# Substitutions at the interface between a nanobody and Mpal_1084

The target is the UPF0212 protein Mpal_1084 from Methanosphaerula palustris: MPDYMVTLESAWIIKDVKTMDDAISIAIGEAGKRLNPAAKYVEIETGMMVCPLCNKALNCAVVVANTALVGLTLQMKVFRAESEEHAVRIAKSVIGKALRDVPLNVQDVQEL

The starting binder is a nanobody (VHH): EVQLVESGGGLVQPGGSLTLSCAASGSISDIVLTAWYRQAPGKKRELVAGISSSGNADYMDSVKGRFTISRDNAKNSVYLQMNSLRAEDTAVYYCAALVFEGGQWVGYWGQGTLVTVSS

Co-folded model of the target and the binder:
Amino acid sequence: MPDYMVTLESAWIIKDVKTMDDAISIAIGEAGKRLNPAAKYVEIETGMMVCPLCNKALNCAVVVANTALVGLTLQMKVFRAESEEHAVRIAKSVIGKALRDVPLNVQDVQEL
Amino acid sequence: EVQLVESGGGLVQPGGSLTLSCAASGSISDIVLTAWYRQAPGKKRELVAGISSSGNADYMDSVKGRFTISRDNAKNSVYLQMNSLRAEDTAVYYCAALVFEGGQWVGYWGQGTLVTVSS
């Protein structure tokens, strides 16, 4: 059974923030804190997201009324999965338990 | 599962005032941000003002000092007080809400209310 690299997009709401840089830093820090004890093999990067209000693709942050929507890319190596679909279910389960109130969508799945 | 209804649009003279209302109903407990957008004929839709669930407000530069966004949690409503109106404020005004729903950030829109500023 092969290993897979699963890449998820995550959408973060950061409150009480005035700049895009601060919002991104807070989101990365919070993701790292929540994931670290449970999933050592998750890498966190800034990502692109589609704004739910304006439908524009944004690099990583939107700041309105001290509220930011930040996109982060989460990469997880899944060992010895039965299929791509199985690897995705594992990644969503592991990351989703750590990030319960953070939307997750599959960006990519690669067999390793 | 959120419905937004705008009201308060109309015809007003330059320098006049209007209050727009956006009443929210349905599964409203998860609204994190409400915003007013506007679209003038032949122009793209633009953000006018936004208010967070914690009460923080923000405005586009051209309306700062003239428009005030506010929220009444008891009525589940957001208001846009528009003062010192100008012809360039003529547009259809839309209320929009950002909601956490079904594990996703979802945007909901009202149908719009027309504001015409004319002599």
């Amino acid at each position: 059974m092969p290993d897979y690299m699963v890449t998820l997009e995550s959408a973060w709401i950061i409150k009480d923030v005035k700049t895009m840089d601060d919002a991104i830093s807070i989101a990365i820090g919070e993701a790292g804190k929540r994931l670290n004890p449970a999933a050592k093999y998750v890498e966190i990067e800034t990502g692109m997201m589609v704004c739910p209000l304006c439908n524009k693709a944004l690099n990583c942050a939107v700041v309105v009324a001290n509220t930011a929507l930040v996109g982060l890319t989460l990469q997880m190596k899944v060992f010895r999965a039965e299929s791509e679909e199985h690897a995705v279910r594992i990644a969503k389960s592991v990351i989703g338990k750590a990030l319960r109130d953070v939307p997750l969508n599959v960006q990519d799945v690669q067999e390793l | 599962e959120v419905q937004l209804v705008e009201s308060g649009g109309g015809l007003v003279q330059p320098g006049g005032s209007l209050t727009l209302s956006c009443a929210a109903s349905g599964s409203i407990s998860d609204i994190v941000l409400t915003a007013w957008y506007r679209q003038a004929p032949g122009k793209k839709r633009e953000l006018v003002a936004g208010i967070s669930s914690s009460g923080n407000a923000d405005y586009m530069d051209s309306v700062k000092g003239r428009f005030t966004i506010s929220r009444d949690n008891a009525k589940n409503s957001v208001y846009l007080q528009m003062n010192s109106l100008r012809a360039e404020d003529t547009a259809v005004y839309y209320c929009a809400a950002l909601v956490f729903e079904g594990g996703q950030w979802v945007g909901y829109w009202g149908q719009g209310t027309l504001v015409t500023v004319s002599s």

The site combines target strand residues, including A11, I13, K15, T67 and L69, with loops bearing D16, P52, L53, V62 to N66, D101 and P103. The binder's CDR2 faces target K15, D16 and A65 to T67, while CDR3 reaches across the strands to the two prolines. CDR1 and the framework meet target V64, and the framework also covers target L53. Numbering is sequential along each chain and follows no antibody scheme.

All structures and binding effects here are model predictions, and experiments might show something different. Each trial modifies the best design so far, called the parent, and is compared with it.

## CDR2 and the neighbouring loops

In trial 1, L33V and S52L render the binder less sticky toward the target in the prediction. In the parent, CDR1 residue L33 rests against target V64, and CDR2 residue S52 grazes target A65 and T67. Valine may reach too short, or leucine may crowd its surroundings, but the variant cannot be placed reliably enough to tell.

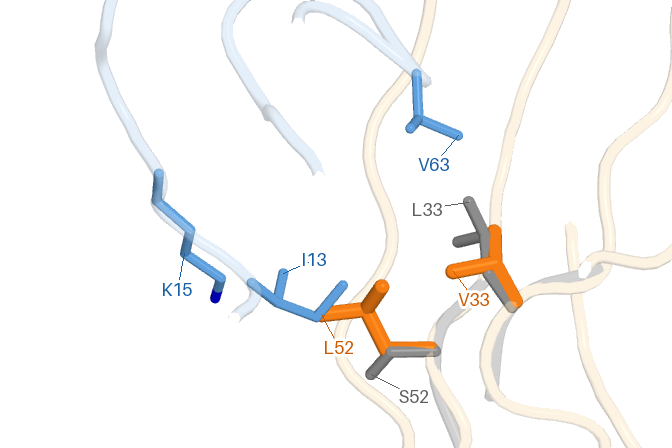
L33V and S52L near target I13, K15 and V63, with the old binder laid onto the new pose, old side chains in gray, new ones in orange and target residues in blue. Throughout, dashed lines are the polar contacts of just the one model drawn; the text counts only contacts that most of the models share.

For trial 2, N56S with G107V, the predicted binding outlook is negative. The parent's N56 hydrogen-bonds to target D16 and lies against target N66, while its G107, in CDR3, skims target P52 and L53. Serine shortens one side chain and valine adds bulk where there was none; with the resulting pose uncertain, either could be responsible.

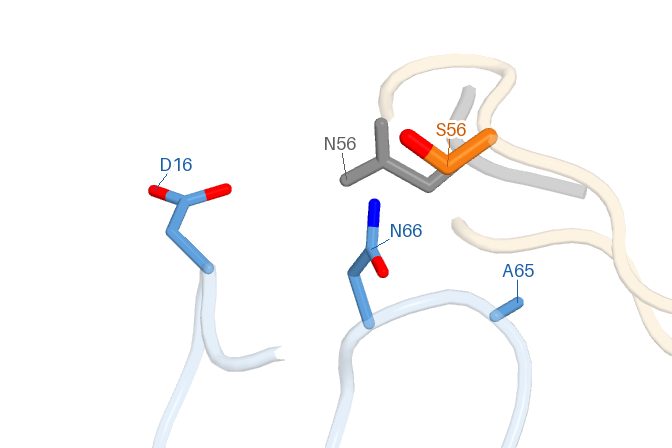
N56S with target D16, A65 and N66.

With D58L and G107Y in trial 3, the computed affinity falls. Binder D58, which sits against target A65, loses its charge, and a large aromatic ring replaces the glycine beside target P52 and L53. No dependable binding arrangement emerges to show which change is less welcome.

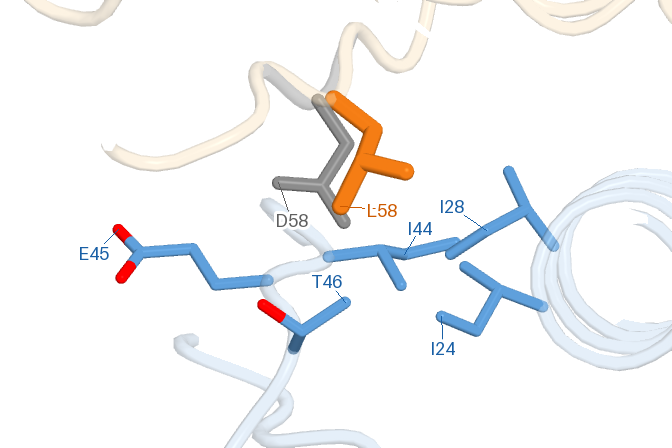
D58L with target I24, I28, I44, E45 and T46, the old binder laid onto the new pose.

Trial 4 pairs D58L with V106W, and the predicted verdict is a loss. The parent's V106 only brushes target P52, and the variant's contacts are again uncertain. The recurrence of D58L suggests that leucine suits the surroundings of target A65 poorly, although each time it accompanies a bulky CDR3 substitution.

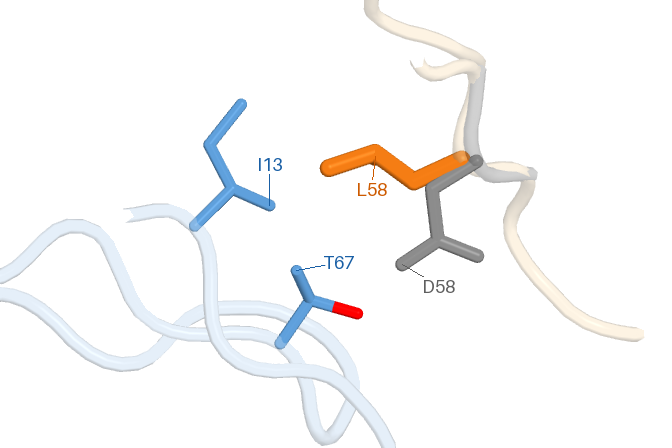
D58L with target I13 and T67, the old binder superimposed on the new pose.

Trial 5 introduces S52N and S53D, and the binder is expected to hold more tightly than the parent. Both serines make only marginal contact. The longer amide of binder N52 now hydrogen-bonds to target T67, and the carboxylate of binder D53 forms a salt bridge with target K15. Each new side chain thus finds a complementary polar partner, though their contributions cannot be separated. Both are carried forward.

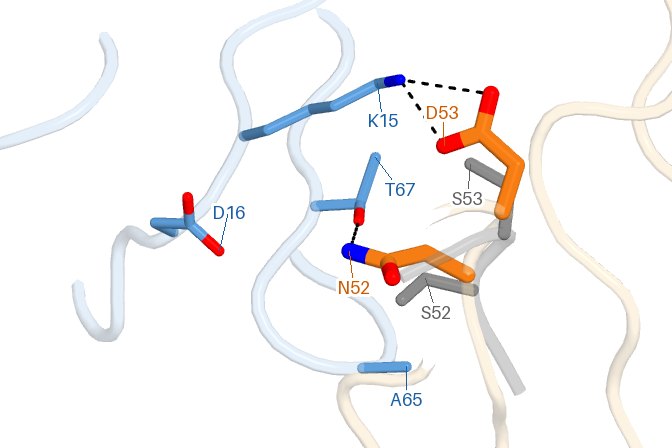
S52N and S53D with target K15, D16, A65 and T67.

In trial 6, D58E leaves the modelled binder about as sticky as before. Glutamate keeps the packing against target A65 and, being one methylene longer, reaches that residue's backbone with a hydrogen bond. The added bond brings no clear benefit here, and the parent retains aspartate.

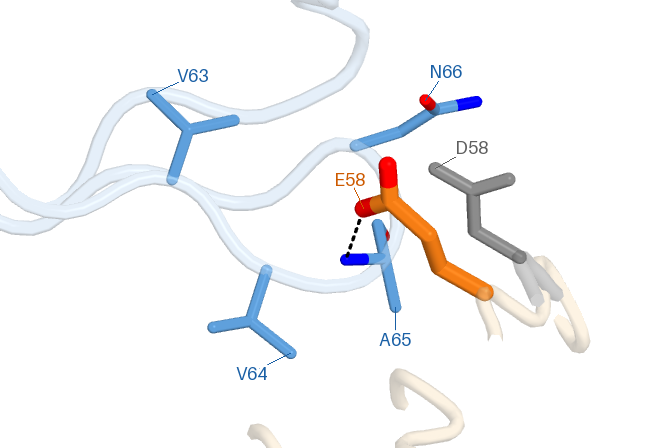
D58E with target V63, V64, A65 and N66.

## The target's strands and proline-bearing loops

For W105L in trial 7, the predicted outlook is strongly negative. The parent's W105, in CDR3, lies across target A11, I13, L69 and P103 and hydrogen-bonds to the A11 backbone. Leucine is hydrophobic too, but offers neither the broad indole face nor its hydrogen-bond donor, which plausibly explains why the variant finds no reliable pose.

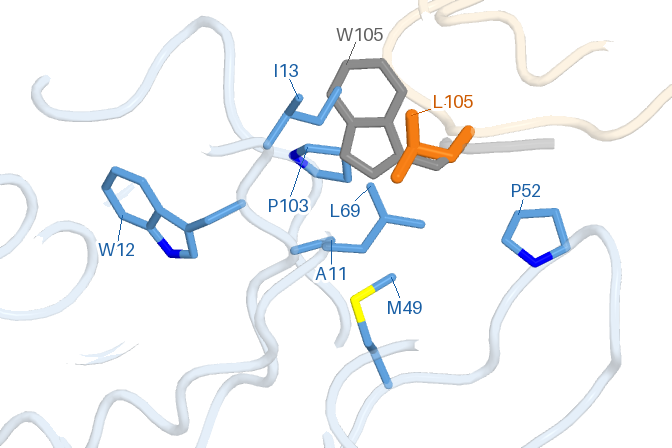
W105L with target A11, I13, L69, P103 and their neighbours.

With S54D and G107V in trial 8, the predicted affinity stays about where it was. Binder position 54, previously without a steady contact, gains packing and a salt bridge with target K15, and binder V107 settles against target P52 and L53. Elsewhere, binder V32 meets target I13, while binder L98 loses target P52. The valine may therefore be replacing existing packing as much as adding to it. Neither substitution is kept.

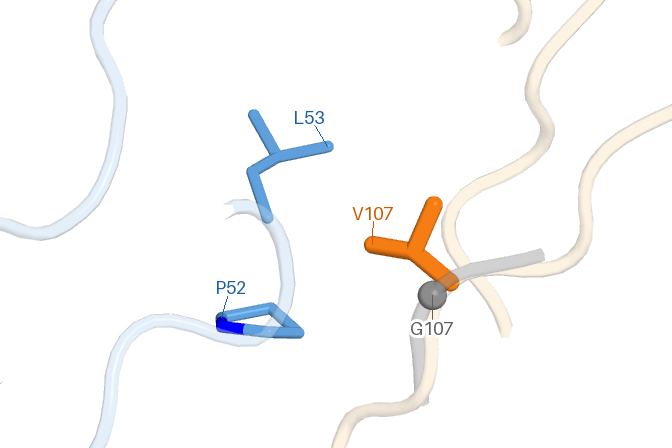
G107V with target P52 and L53.

Trial 9 combines D53E with Q104I, and the computed verdict is neutral. Glutamate preserves the salt bridge to target K15, while isoleucine, like the glutamine before it, hardly reaches target P103. Binder V32 gains target I13, binder D58 shifts from target A65 to V64, and binder N52 loses its bond to target T67. These exchanges appear to balance, and the parent stands.

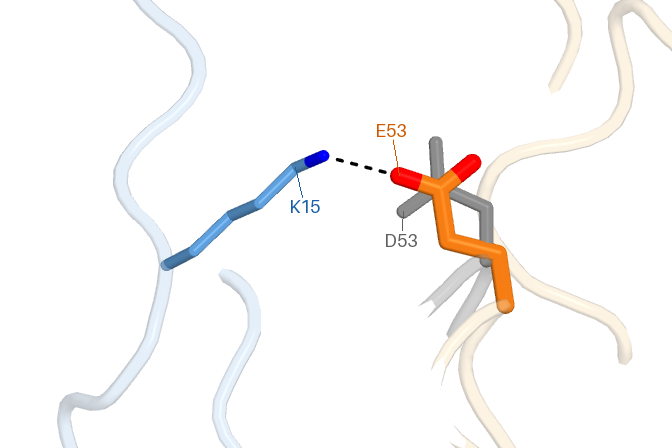
D53E with target K15.

Trial 10 makes W105V and V106M, and the binder is predicted to be looser than the parent. Valine contacts target I13, P52 and L69, but gives up target A11, including the backbone bond, and P103. Methionine remains peripheral to target P52. Binder F100 also loses target P103, and binder L47 loses target V64. New packing by binder V32 on target I13, and by binder N52 and N56 on target A65, apparently fails to compensate.

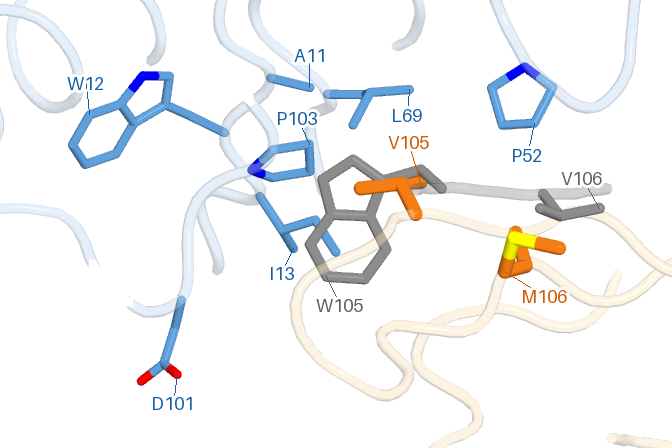
W105V and V106M with target A11, I13, P52, L69, P103 and their neighbours.

## The target's V62 to T67 segment and the CDR3 contacts

In trial 11, N52S and G107F make the modelled binder less sticky. Restoring serine removes the amide that bonds to target T67, and phenylalanine brings a large ring to the position beside target P52 and L53. Lost polar contact and crowding are both plausible causes, but the variant's placement is too uncertain to decide.

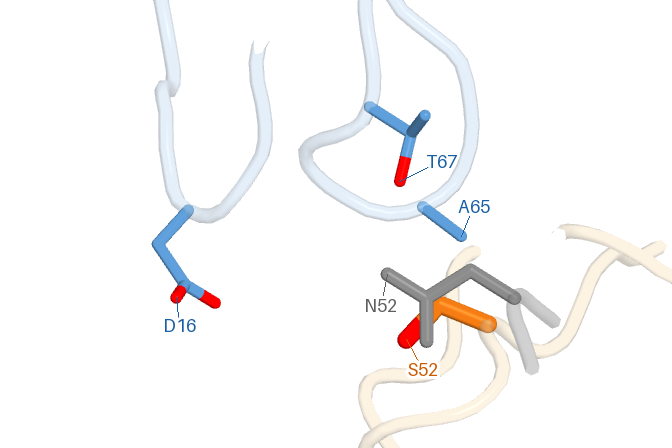
N52S with target D16, A65 and T67.

For N56G with G107V in trial 12, the computed outlook is strongly negative. Glycine deletes the side chain that bonds to target D16 and may make CDR2 more flexible; no trustworthy pose remains. Since G107V is tolerated alongside S54D, suspicion falls partly on binder position 56, although S54D could have masked a cost of the valine.

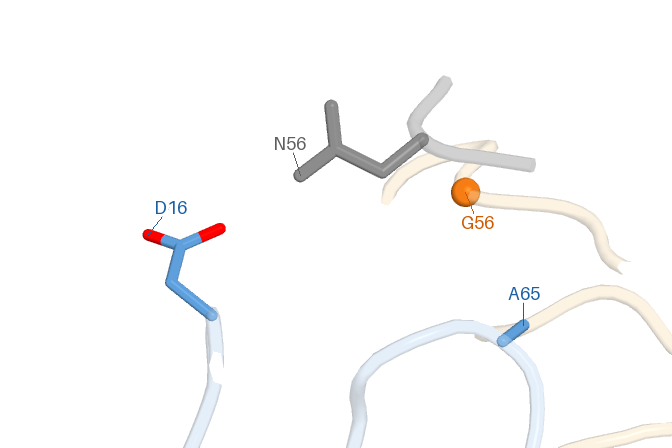
N56G with target D16 and A65.

With L33N and N56Y in trial 13, the expected affinity is roughly unchanged. Binder N33 hydrogen-bonds to the backbone of target V64 and contacts both V64 and T67. Binder Y56 trades the bond to target D16 for one to target N66, lying against A65 and N66. Binder A35, Y37 and L98 gain contacts at target V63 or V64, but binder L47, N52 and D58 lose theirs with target V64, T67 and A65, respectively. The contacts seem to be redistributed without net gain, and the pair is not kept.

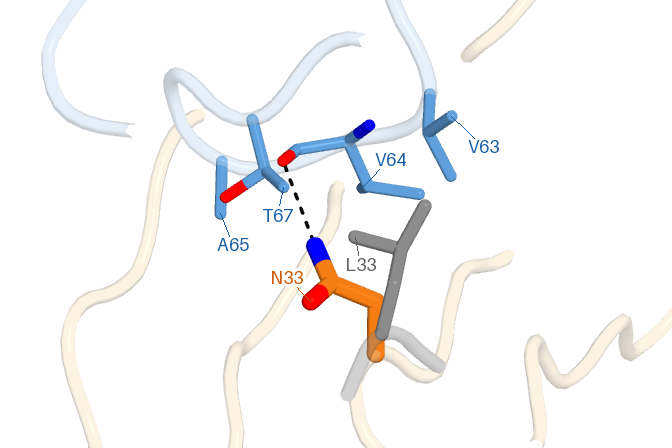
L33N with target V63, V64, A65 and T67.

Trial 14 tests W105M alone, and the predicted verdict is a large loss. Methionine is flexible and nonpolar, yet its side chain cannot donate a hydrogen bond to target A11 or present a flat ring to target I13, L69 and P103. As with leucine, the pose becomes uncertain, suggesting that hydrophobicity alone does not satisfy this patch.

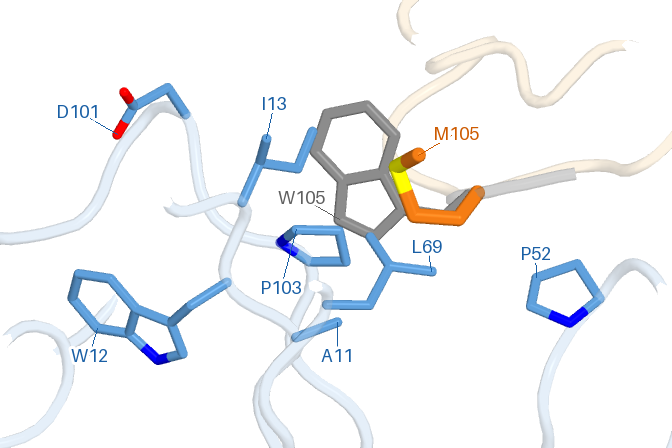
W105M with target A11, I13, L69, P103 and their neighbours.

Trial 15 introduces A35F and D53W, and predicted binding is on par with the parent. Phenylalanine reaches target L53, V62 and V64, where alanine has no steady contact. Tryptophan lies against target K15 and T67 but forfeits the salt bridge. Binder L33 moves from target V64 to T67, binder D58 gains V64 as binder L47 loses it, and binder W105 loses target P103. The new nonpolar packing may simply offset these losses, and the parent is retained.

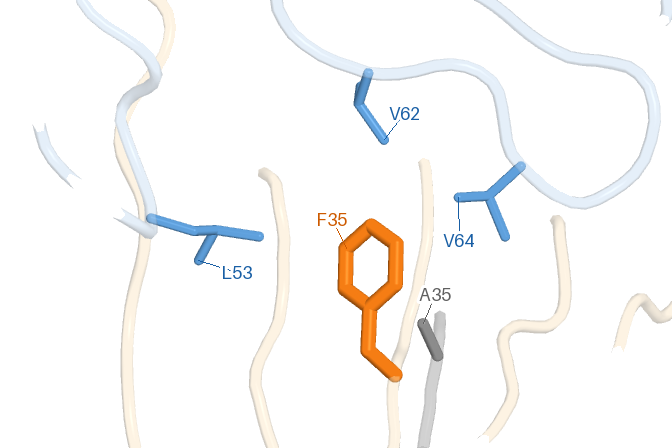
A35F with target L53, V62 and V64.

In trial 16, G103N and G107V render the binder less sticky in the model. These CDR3 glycines make only glancing contact, G103 with target P103 and G107 with target P52 and L53. Those contacts do not explain the loss, and the variant has no reliable pose. One or both glycines may permit a loop shape that other residues disfavor.

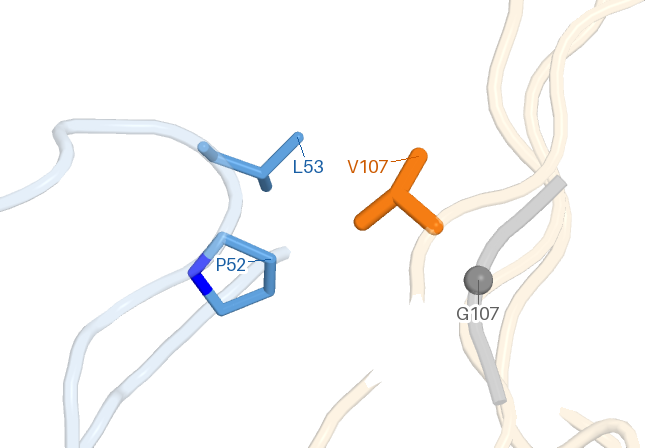
G107V with target P52 and L53.

## Around target D16, A65 and N66

For N56D in trial 17, the predicted outlook is positive. Aspartate gives up the hydrogen bond to target D16 and places a negative charge near that carboxylate, while gaining packing against target N66. Like charges ordinarily repel, so the contacts explain this result only in part; a better fit against target N66 may outweigh the penalty. N56D joins S52N and S53D in the parent.

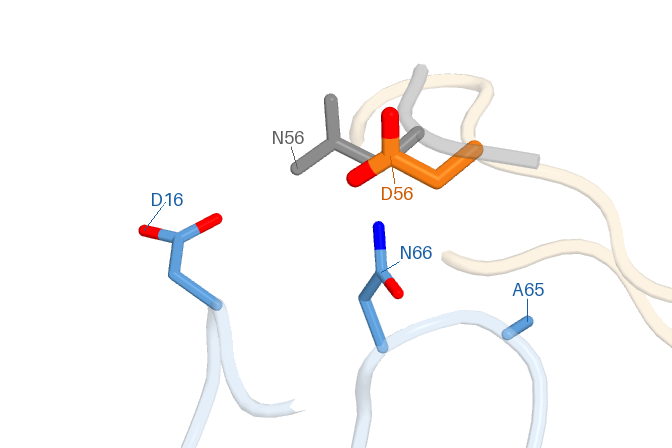
N56D with target D16, A65 and N66.

With D58Y and W105L in trial 18, the computed affinity falls sharply. The substitutions replace the aspartate against target A65 and the indole over target A11, I13, L69 and P103, leaving no convincing pose. W105L alone causes a large predicted loss in trial 7 and could account for this one, so little can be inferred about the tyrosine.

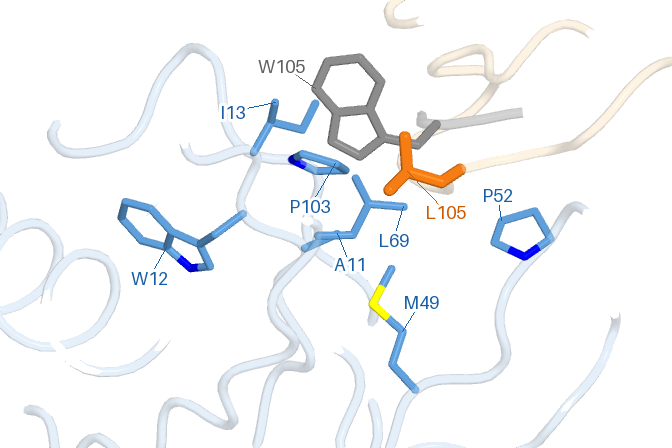
W105L with target A11, I13, L69, P103 and surrounding residues.

Trial 19 combines A57T with D58E, and the predicted verdict is a large gain. Binder E58 keeps the packing against target A65 and adds a hydrogen bond to its backbone, whereas binder T57, like alanine, only grazes that residue. D58E alone makes the same bond to no clear effect in trial 6, so the contacts do not account for the size of the gain. The β-branched threonine may steady the local backbone, or glutamate may work better beside the newly acquired D56. Both substitutions are kept.

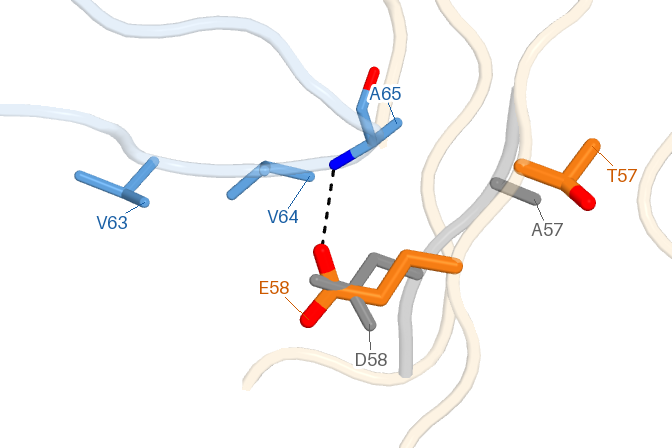
A57T and D58E with target V63, V64 and A65.

## The assembled interface

The best design overall is that of trial 19: EVQLVESGGGLVQPGGSLTLSCAASGSISDIVLTAWYRQAPGKKRELVAGINDSGDTEYMDSVKGRFTISRDNAKNSVYLQMNSLRAEDTAVYYCAALVFEGGQWVGYWGQGTLVTVSS

It carries S52N, S53D, N56D, A57T and D58E, all in CDR2. Its interface is modelled with confidence, and it is predicted to bind far better than the starting design.

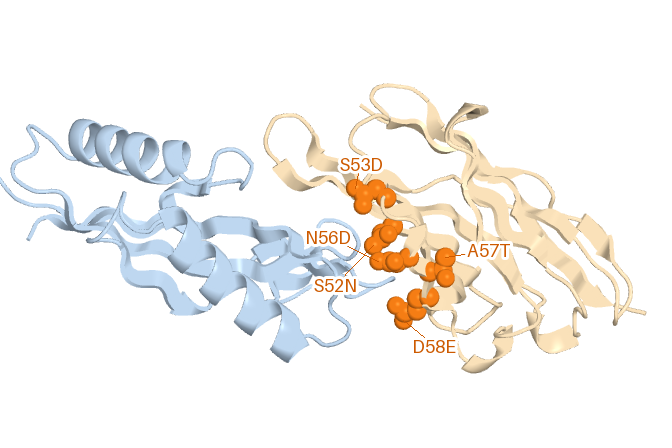
The whole final complex, with the target in pale blue, the binder in pale orange and side chains that differ from the start as orange spheres.

The predictions favor a binder that joins a nonpolar contact surface to a polar, acidic CDR2. The clearest preference is for tryptophan at binder position 105, covering target A11, I13, L69 and P103 and bonding to the A11 backbone. Around it, binder F100 meets target D101 and P103, binder L98 meets target P52 and L69, binder W109 meets target L53, and binder L33 and L47 cover target V64.

In CDR2, the favored combination has asparagine at 52, bonding to target T67 and the A65 backbone, and an acid at 53 to pair with target K15. Aspartate at 56 bonds to target N66 despite the nearby charge of target D16. Threonine at 57 is favored together with glutamate at 58, which reaches the backbone of target A65.

The predictions argue against replacing binder W105 with smaller nonpolar side chains. More tentatively, because the evidence comes from paired substitutions, they disfavor serine or glycine at 56, leucine at 58 and added bulk at G107. They also caution against valuing a new contact in isolation, since on this surface it often comes with the loss of an existing one.